# Editing a nanobody against nucleoid-associated protein IPV69_06990

The target is the bacterial nucleoid-associated protein IPV69_06990.

Target sequence: MPAMLAKARELQEKMKTMQEELVRRTVTAEAGGGMVEATCNGKMELVKLRIDKSKVDPNDTELIEDLTVAAVHAAQVKAANMAKAEMERIAGSLGLPPGVLPGM

Starting nanobody, numbered sequentially along the chain: QVQLVESGGGLVQPGRSLRLSCAASGYTFDYVEMAWYRQAPGKQRELVASIFSSGRIYYADSVKGRFTISRDNGKNTVYLQMNSLKPEDTAVYYCNVEYSGYWGQGTQVTVSS

The predicted pose of the binder on its target:
Amino acid sequence: MPAMLAKARELQEKMKTMQEELVRRTVTAEAGGGMVEATCNGKMELVKLRIDKSKVDPNDTELIEDLTVAAVHAAQVKAANMAKAEMERIAGSLGLPPGVLPGM
Amino acid sequence: QVQLVESGGGLVQPGRSLRLSCAASGYTFDYVEMAWYRQAPGKQRELVASIFSSGRIYYADSVKGRFTISRDNGKNTVYLQMNSLKPEDTAVYYCNVEYSGYWGQGTQVTVSS
Repeated sequence: MPAMLAKARELQEKMKTMQEELVRRTVTAEAGGGMVEATCNGKMELVKLRIDKSKVDPNDTELIEDLTVAAVHAAQVKAANMAKAEMERIAGSLGLPPGVLPGM
Repeated sequence: QVQLVESGGGLVQPGRSLRLSCAASGYTFDYVEMAWYRQAPGKQRELVASIFSSGRIYYADSVKGRFTISRDNGKNTVYLQMNSLKPEDTAVYYCNVEYSGYWGQGTQVTVSS
């Protein structure tokens, strides 16, 4: 098999493995200076939410709702960036230019 | 990538006013949330004011009636108007935009006699 074709197959296999492993990796983000904390996996799925009742009034449900949206959004951005960085690492390990990989 | 530049801080006497600015740049489709935080030396960062994606505006109890958050859509800039400043407002002030992974460098506000 030509060396370039072998590289393409290796890239495809590494990408598949990486996609399967992203579910187990997590990132955490916060809103309101720690009032709400959200944890997403590498597929941008929310896996944990923590509300710190020492920092936020538990009866202020509108604030909690707004902070939750903010924290989840931030965690999703971090997850997307983590997945992008991993794809670029794989491409770099195979000598490929940045941005040659398909997006998630 | 979003970049944030805070400005407008300084040293002022109690009772005076300052207006902080946060200029955002980079590719974004929508600024649905903007927030101002502050951090005094040796203390945790705290939320001061926010315009949430819902459109609601929030102020911490310690600044209600004195601070006003606003946005200039034409300049992609968020402001914090700080009136009746107190020594307790002394802190580094940070802005934060939607996708909250991005923080500016902060601007120092010092309120002292």

Every structure and outcome here is a computed prediction, untested by experiment.

## 1. F52W and Y99N

Of the starting design and the F52W/Y99N variant, the starting design was the better predicted binder. Its F52, in CDR2, had rested against the target's helical L63, D66 and L67, and its Y99, in CDR3, against H73 and V77. The variant could not be placed reliably, so neither edit could be singled out.

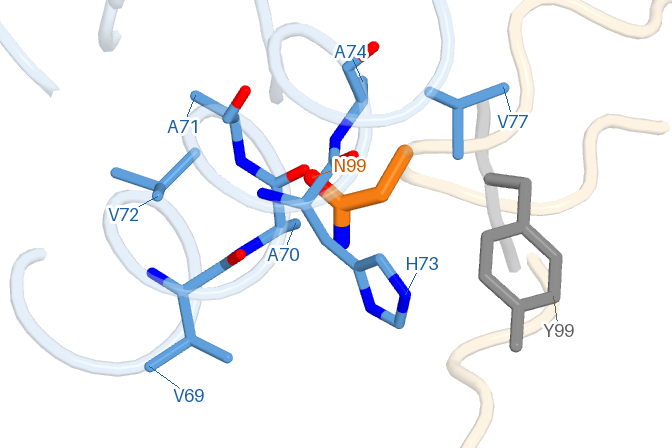
Y99N near target H73 and V77, with the variant laid onto the earlier pose (old side chain gray, new orange, target residues blue). Each close-up shows one of several predicted models, with close polar atoms joined by dashes; some don't hold up in repeat predictions, and the text doesn't count them.

## 2. S100D and G101L

When S100D and G101L were introduced in CDR3, the modelled complex was tighter. S100 had only grazed the target, whereas D100 met its A29 and E30 and formed a salt bridge with K78, despite E30's like charge. L101 lay against target A74, V77 and K78, where glycine had held no steady contact. Charge pairing and added nonpolar surface may both have helped, and this variant became the parent sequence.

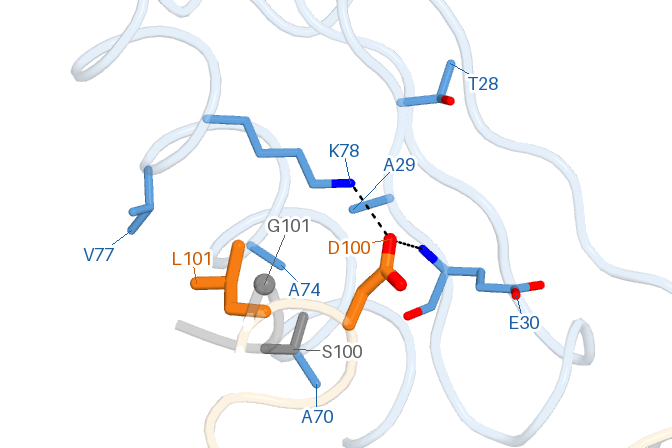
S100D and G101L with target A29, E30, A74, V77 and K78.

## 3. V32Y and D100S

V32Y with D100S seemed binding-neutral in the prediction, and the parent sequence stayed. In CDR1, Y32 reached target H73, which valine had not steadily touched. S100 gave up the salt bridge to target K78 but hydrogen-bonded to the backbone of E30, so gains may have offset losses.

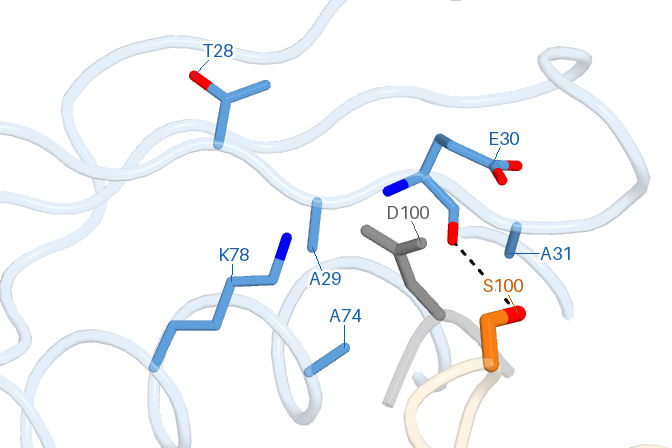
D100S beside target E30 and K78.

## 4. E33W and F52N

According to the model, E33W with F52N likely had little effect on binding, and neither was kept. W33, in CDR1, only brushed the target helix where E33 had touched A70, and N52 lost phenylalanine's contacts with target L63 and L67. New contacts formed elsewhere, including binder Y58 with target M35, and may have compensated.

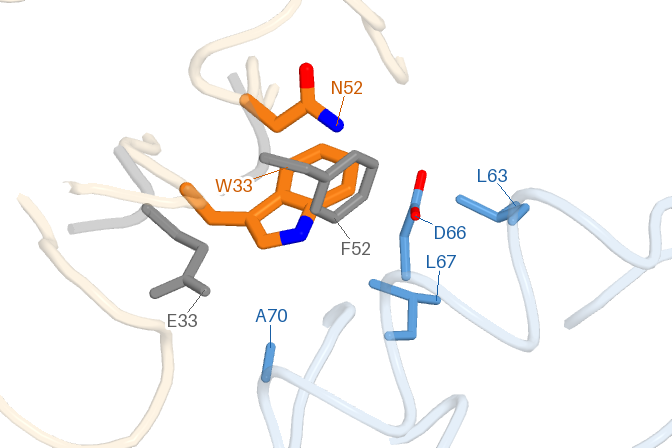
E33W and F52N facing target L63, D66, L67 and A70.

## 5. R56Q and D100G

Between the parent sequence and the R56Q/D100G variant, the parent was predicted to bind far better. The edits removed the charges behind the salt bridges from binder R56 to target D66 and from binder D100 to target K78. No dependable pose emerged, perhaps because both anchors went at once.

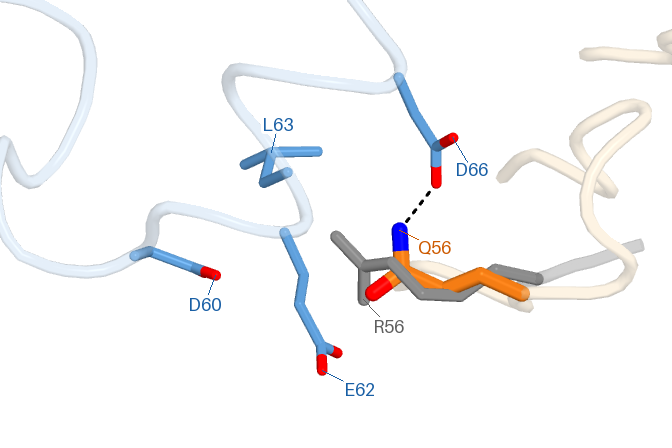
R56Q near target E62 and D66.

## 6. S54G and Y58L

With S54G and Y58L in CDR2, the computed complex was about as tight as before, so the parent sequence stood. G54 lost serine's hydrogen bond to target D66, while L58 kept tyrosine's contact with L63 and added M35. The binder shifted and its CDR1 gained contacts, possibly balancing the loss.

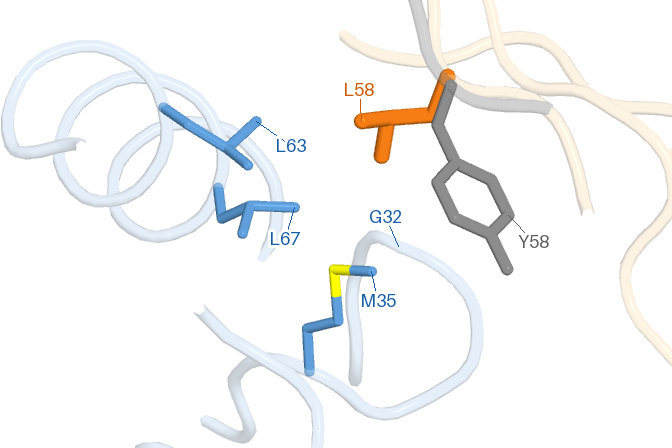
Y58L near target M35 and L63, with the old binder laid onto the new pose.

## 7. F52R and R56Y

F52R with R56Y appeared to hurt predicted binding badly, and both were dropped. The model found no convincing placement. Plausibly, a charged side chain suited target L63 and L67 poorly, while tyrosine could not replace arginine's salt bridge to D66.

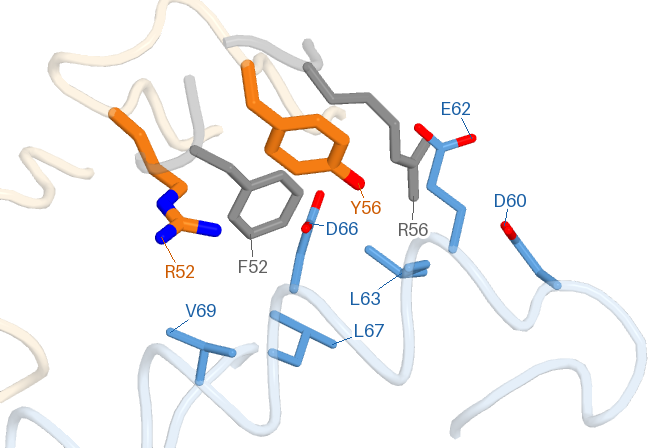
F52R and R56Y near target E62, L63, D66 and L67.

## 8. I57T and E98N

The model indicated that I57T with E98N likely enhanced binding, making this the new parent sequence. Position 57, in CDR2, had no steady target contact before or after. In CDR3, E98 had hydrogen-bonded to target H73, whereas N98 sat against A74. The pose shifted, with binder E33 taking over from Y37 in bonding to the backbone of target G32, and binder Y58 reaching M35. The contacts did not clearly explain the gain.

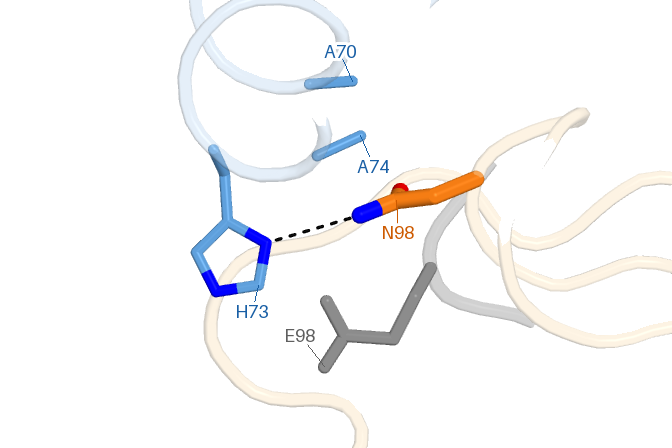
E98N beside target H73 and A74.

## 9. F52L and S54A

The parent sequence was a better predicted binder than its F52L/S54A variant, which had no trustworthy pose. Leucine offered less surface to target L63 and L67, and alanine lacked the hydroxyl that had bonded to D66. Either could have mattered.

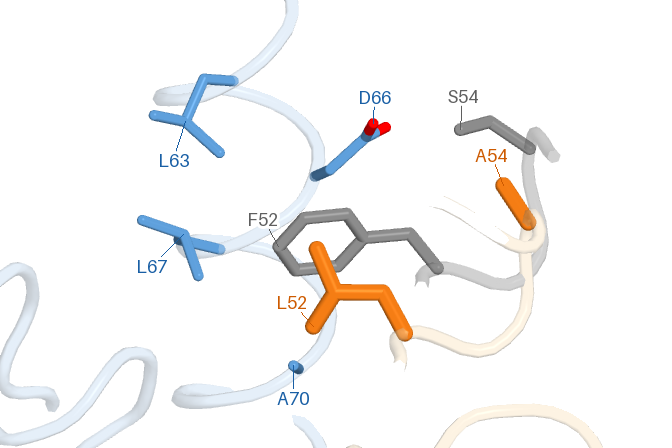
F52L and S54A near target L63, D66 and L67.

## 10. F52N and N98F

Introducing F52N and N98F made the modelled complex weaker, and they were discarded. F98 spread across target H73, A74 and V77, where asparagine had touched only A74. N52, however, merely skimmed D66 and left L63 and L67. Since F52N had been tolerated alongside E33W, its cost may have depended on the surrounding edits.

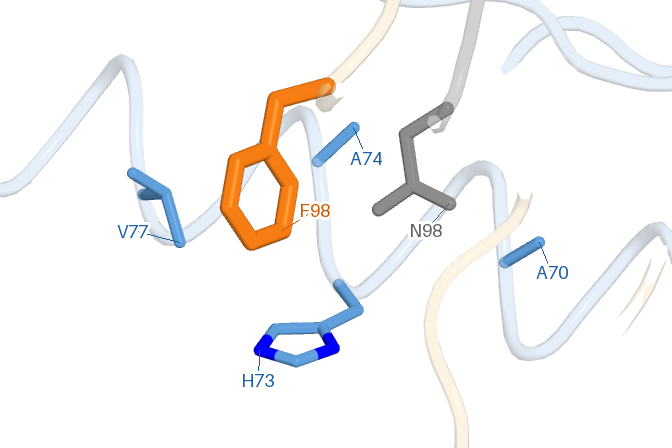
N98F facing target H73, A74 and V77.

## 11. F52H

F52H alone looked very harmful to predicted binding and was not kept. The variant could not be docked with any certainty. Histidine is aromatic but smaller and more polar than phenylalanine, which suggested that a ring alone did not satisfy target L63 and L67.

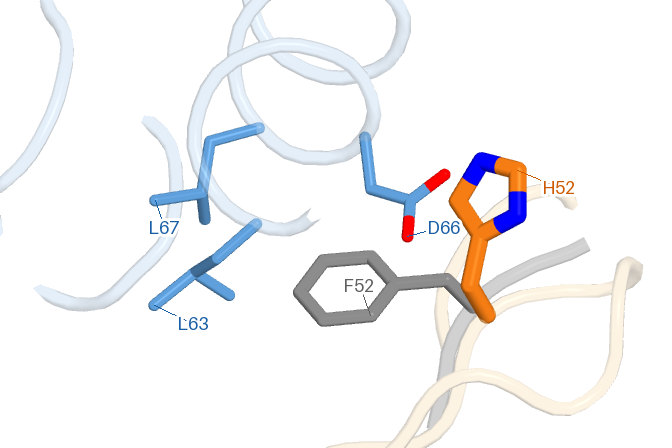
F52H near target L63, D66 and L67, with the variant laid onto the earlier pose.

## 12. Y31F

By the model's account, Y31F likely left binding unchanged, and the parent sequence remained. Neither ring at this CDR1 position touched the target steadily, so the lost hydroxyl probably had no role at the interface.

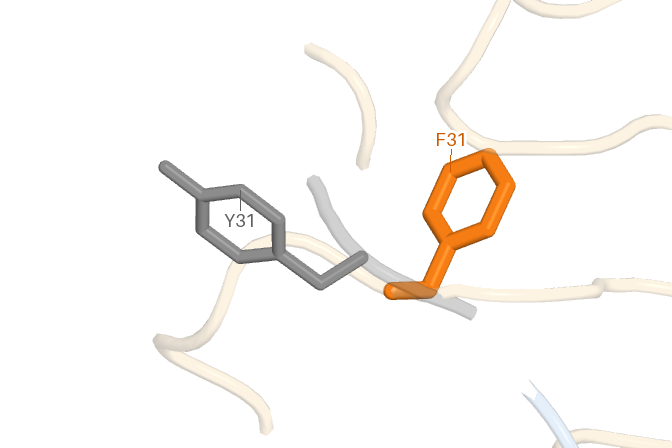
Y31F, with no target residue close enough to be drawn.

## 13. S54N and D100F

Of the parent sequence and the S54N/D100F variant, the parent was by far the stronger predicted binder. The variant's placement was unresolved. Phenylalanine could not keep aspartate's salt bridge to target K78, and asparagine may have fitted poorly where serine had bonded to D66.

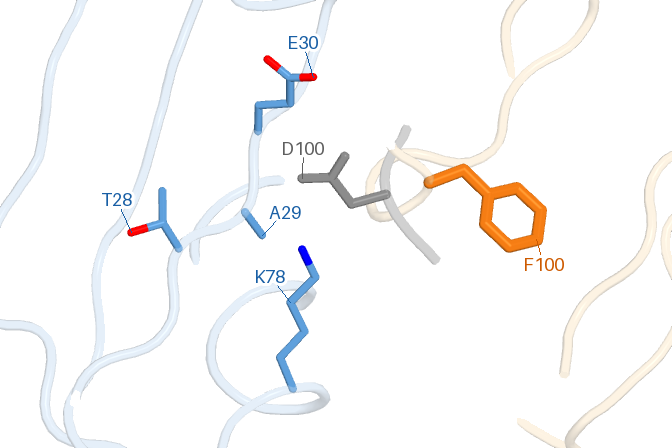
D100F near target E30 and K78.

## 14. Y99H

When Y99H was introduced, the predicted complex was essentially no different, so the edit was left behind. Y99 by now lay against E30 on the target's strand. Histidine kept that contact and added a hydrogen bond, but binder N98 lost touch with target A74.

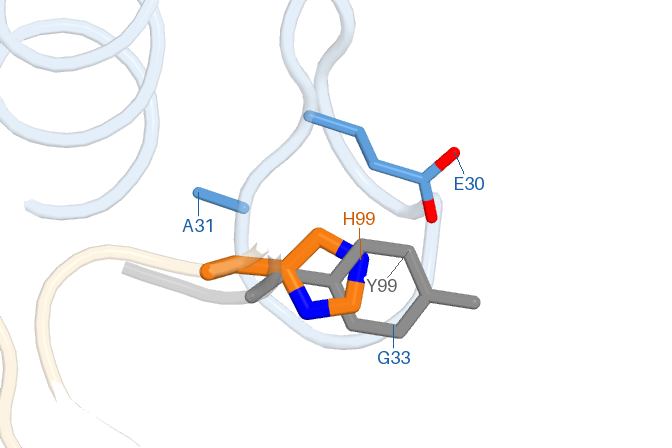
Y99H beside target E30, A31 and G33.

## 15. Y58R and D100F

Y58R with D100F seemed to damage predicted binding severely, and the parent sequence was retained. No reliable pose was found. Arginine brought charge where tyrosine had met the nonpolar target residues M35 and L63. Both variants carrying D100F fared very poorly, which cast suspicion on that edit without isolating it.

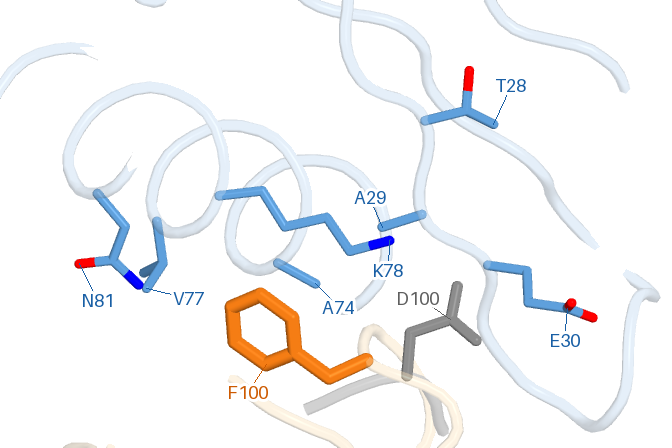
D100F near target A29, E30 and K78.

## 16. F52M

The model suggested that F52M likely diminished binding, and it was set aside. Methionine still touched target D66 and L67 but missed L63, as did binder Y58. A flexible chain apparently covered this patch less well than the flat phenyl ring.

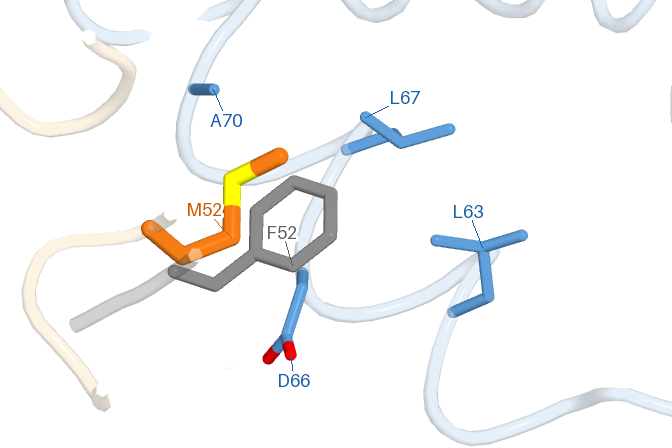
F52M facing target L63, D66 and L67.

## 17. Y99K

Neither the parent sequence nor the Y99K variant was the better predicted binder, so the parent stayed. Lysine turned tyrosine's contact with target E30 into a salt bridge and also touched G33. Binder D100 lost its bridge to target K78, so one charge pair may simply have replaced another.

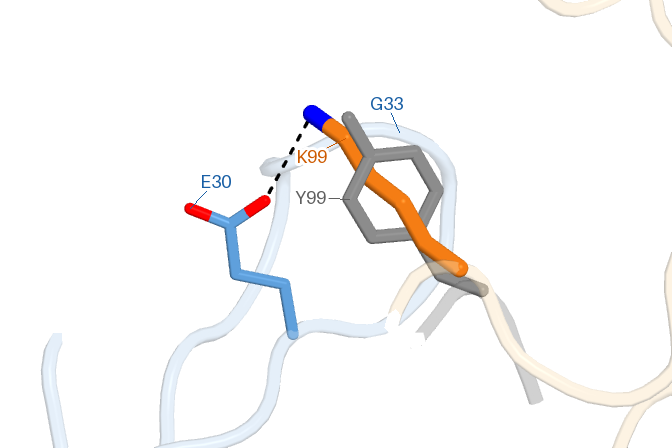
Y99K beside target E30 and G33.

## 18. Y99S

With Y99S, the modelled complex was much tighter, and this variant became the parent sequence. Serine settled against target A31, where tyrosine had leaned on E30. Binder D100 now touched target A29 and formed a backbone-to-backbone hydrogen bond with E30, although binder E33 and N98 lost contacts. The small side chain probably let CDR3 pair with the target strand, as the longer histidine and lysine had not.

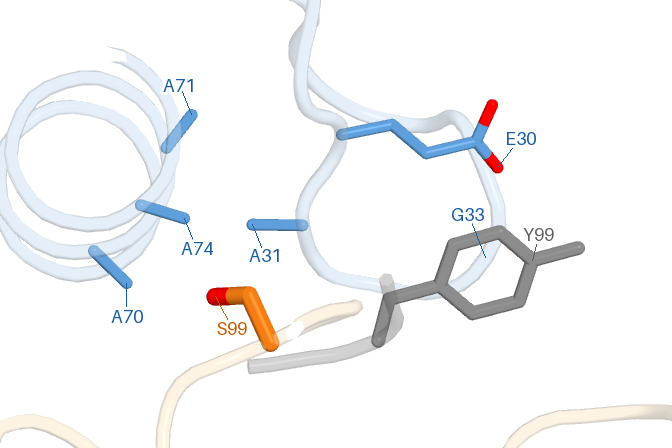
Y99S near target E30, A31 and G33.

## 19. L101F

L101F seemed to hurt predicted binding and was not adopted. Phenylalanine touched the same target residues as leucine: A74, V77 and K78. Binder S99 traded its contact with target A31 for a hydrogen bond to E30's backbone, while D100 lost A29 and its backbone pairing with E30. The larger ring may have pushed the loop out of register.

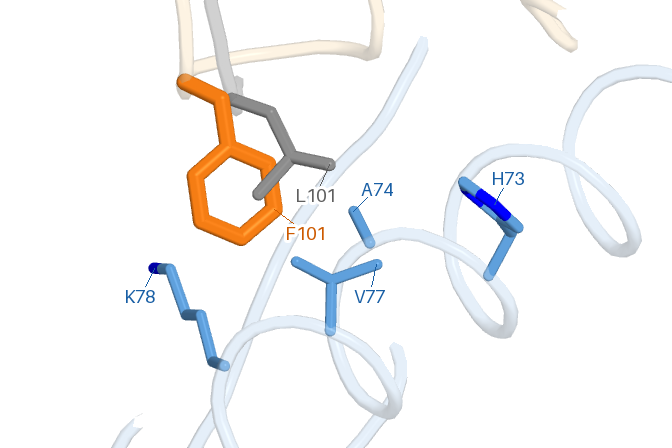
L101F against target A74, V77 and K78.

## What the predictions favor for this target

The best design overall came from variant 18 and carried I57T, E98N, Y99S, S100D and G101L. It was predicted to bind far better than the start, with moderate confidence in its interface.

Final sequence: QVQLVESGGGLVQPGRSLRLSCAASGYTFDYVEMAWYRQAPGKQRELVASIFSSGRTYYADSVKGRFTISRDNGKNTVYLQMNSLKPEDTAVYYCNVNSDLYWGQGTQVTVSS

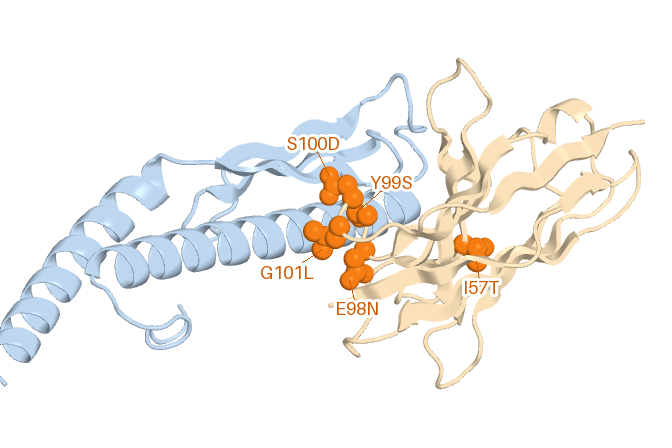
The final complex, with the target pale blue, the binder pale orange and side chains that differ from the start as orange spheres.

In CDR3, the predictions favor a small serine at 99, apparently leaving room for backbone pairing with target E30. They favor aspartate at 100, facing target K78, and leucine at 101, against A74, V77 and K78. Binder N98 and V32 met target H73, while framework Y37 and L47 covered the target's G32–G33 loop.

In CDR2, they favor phenylalanine at 52 over target L63 and L67, with nonpolar surface at 58 for M35 and L63. Binder S54 and R56 supplied a hydrogen bond and a positive charge for target D66, though the serine's bond was dispensable in one variant.

The predictions argue against histidine or methionine at binder position 52 and phenylalanine at 101. Less directly, since these edits came in pairs, they also argue against replacing R56 or putting glycine or phenylalanine at 100. Extra hydrogen bonds or salt bridges from position 99 brought no predicted gain when other contacts were lost with them.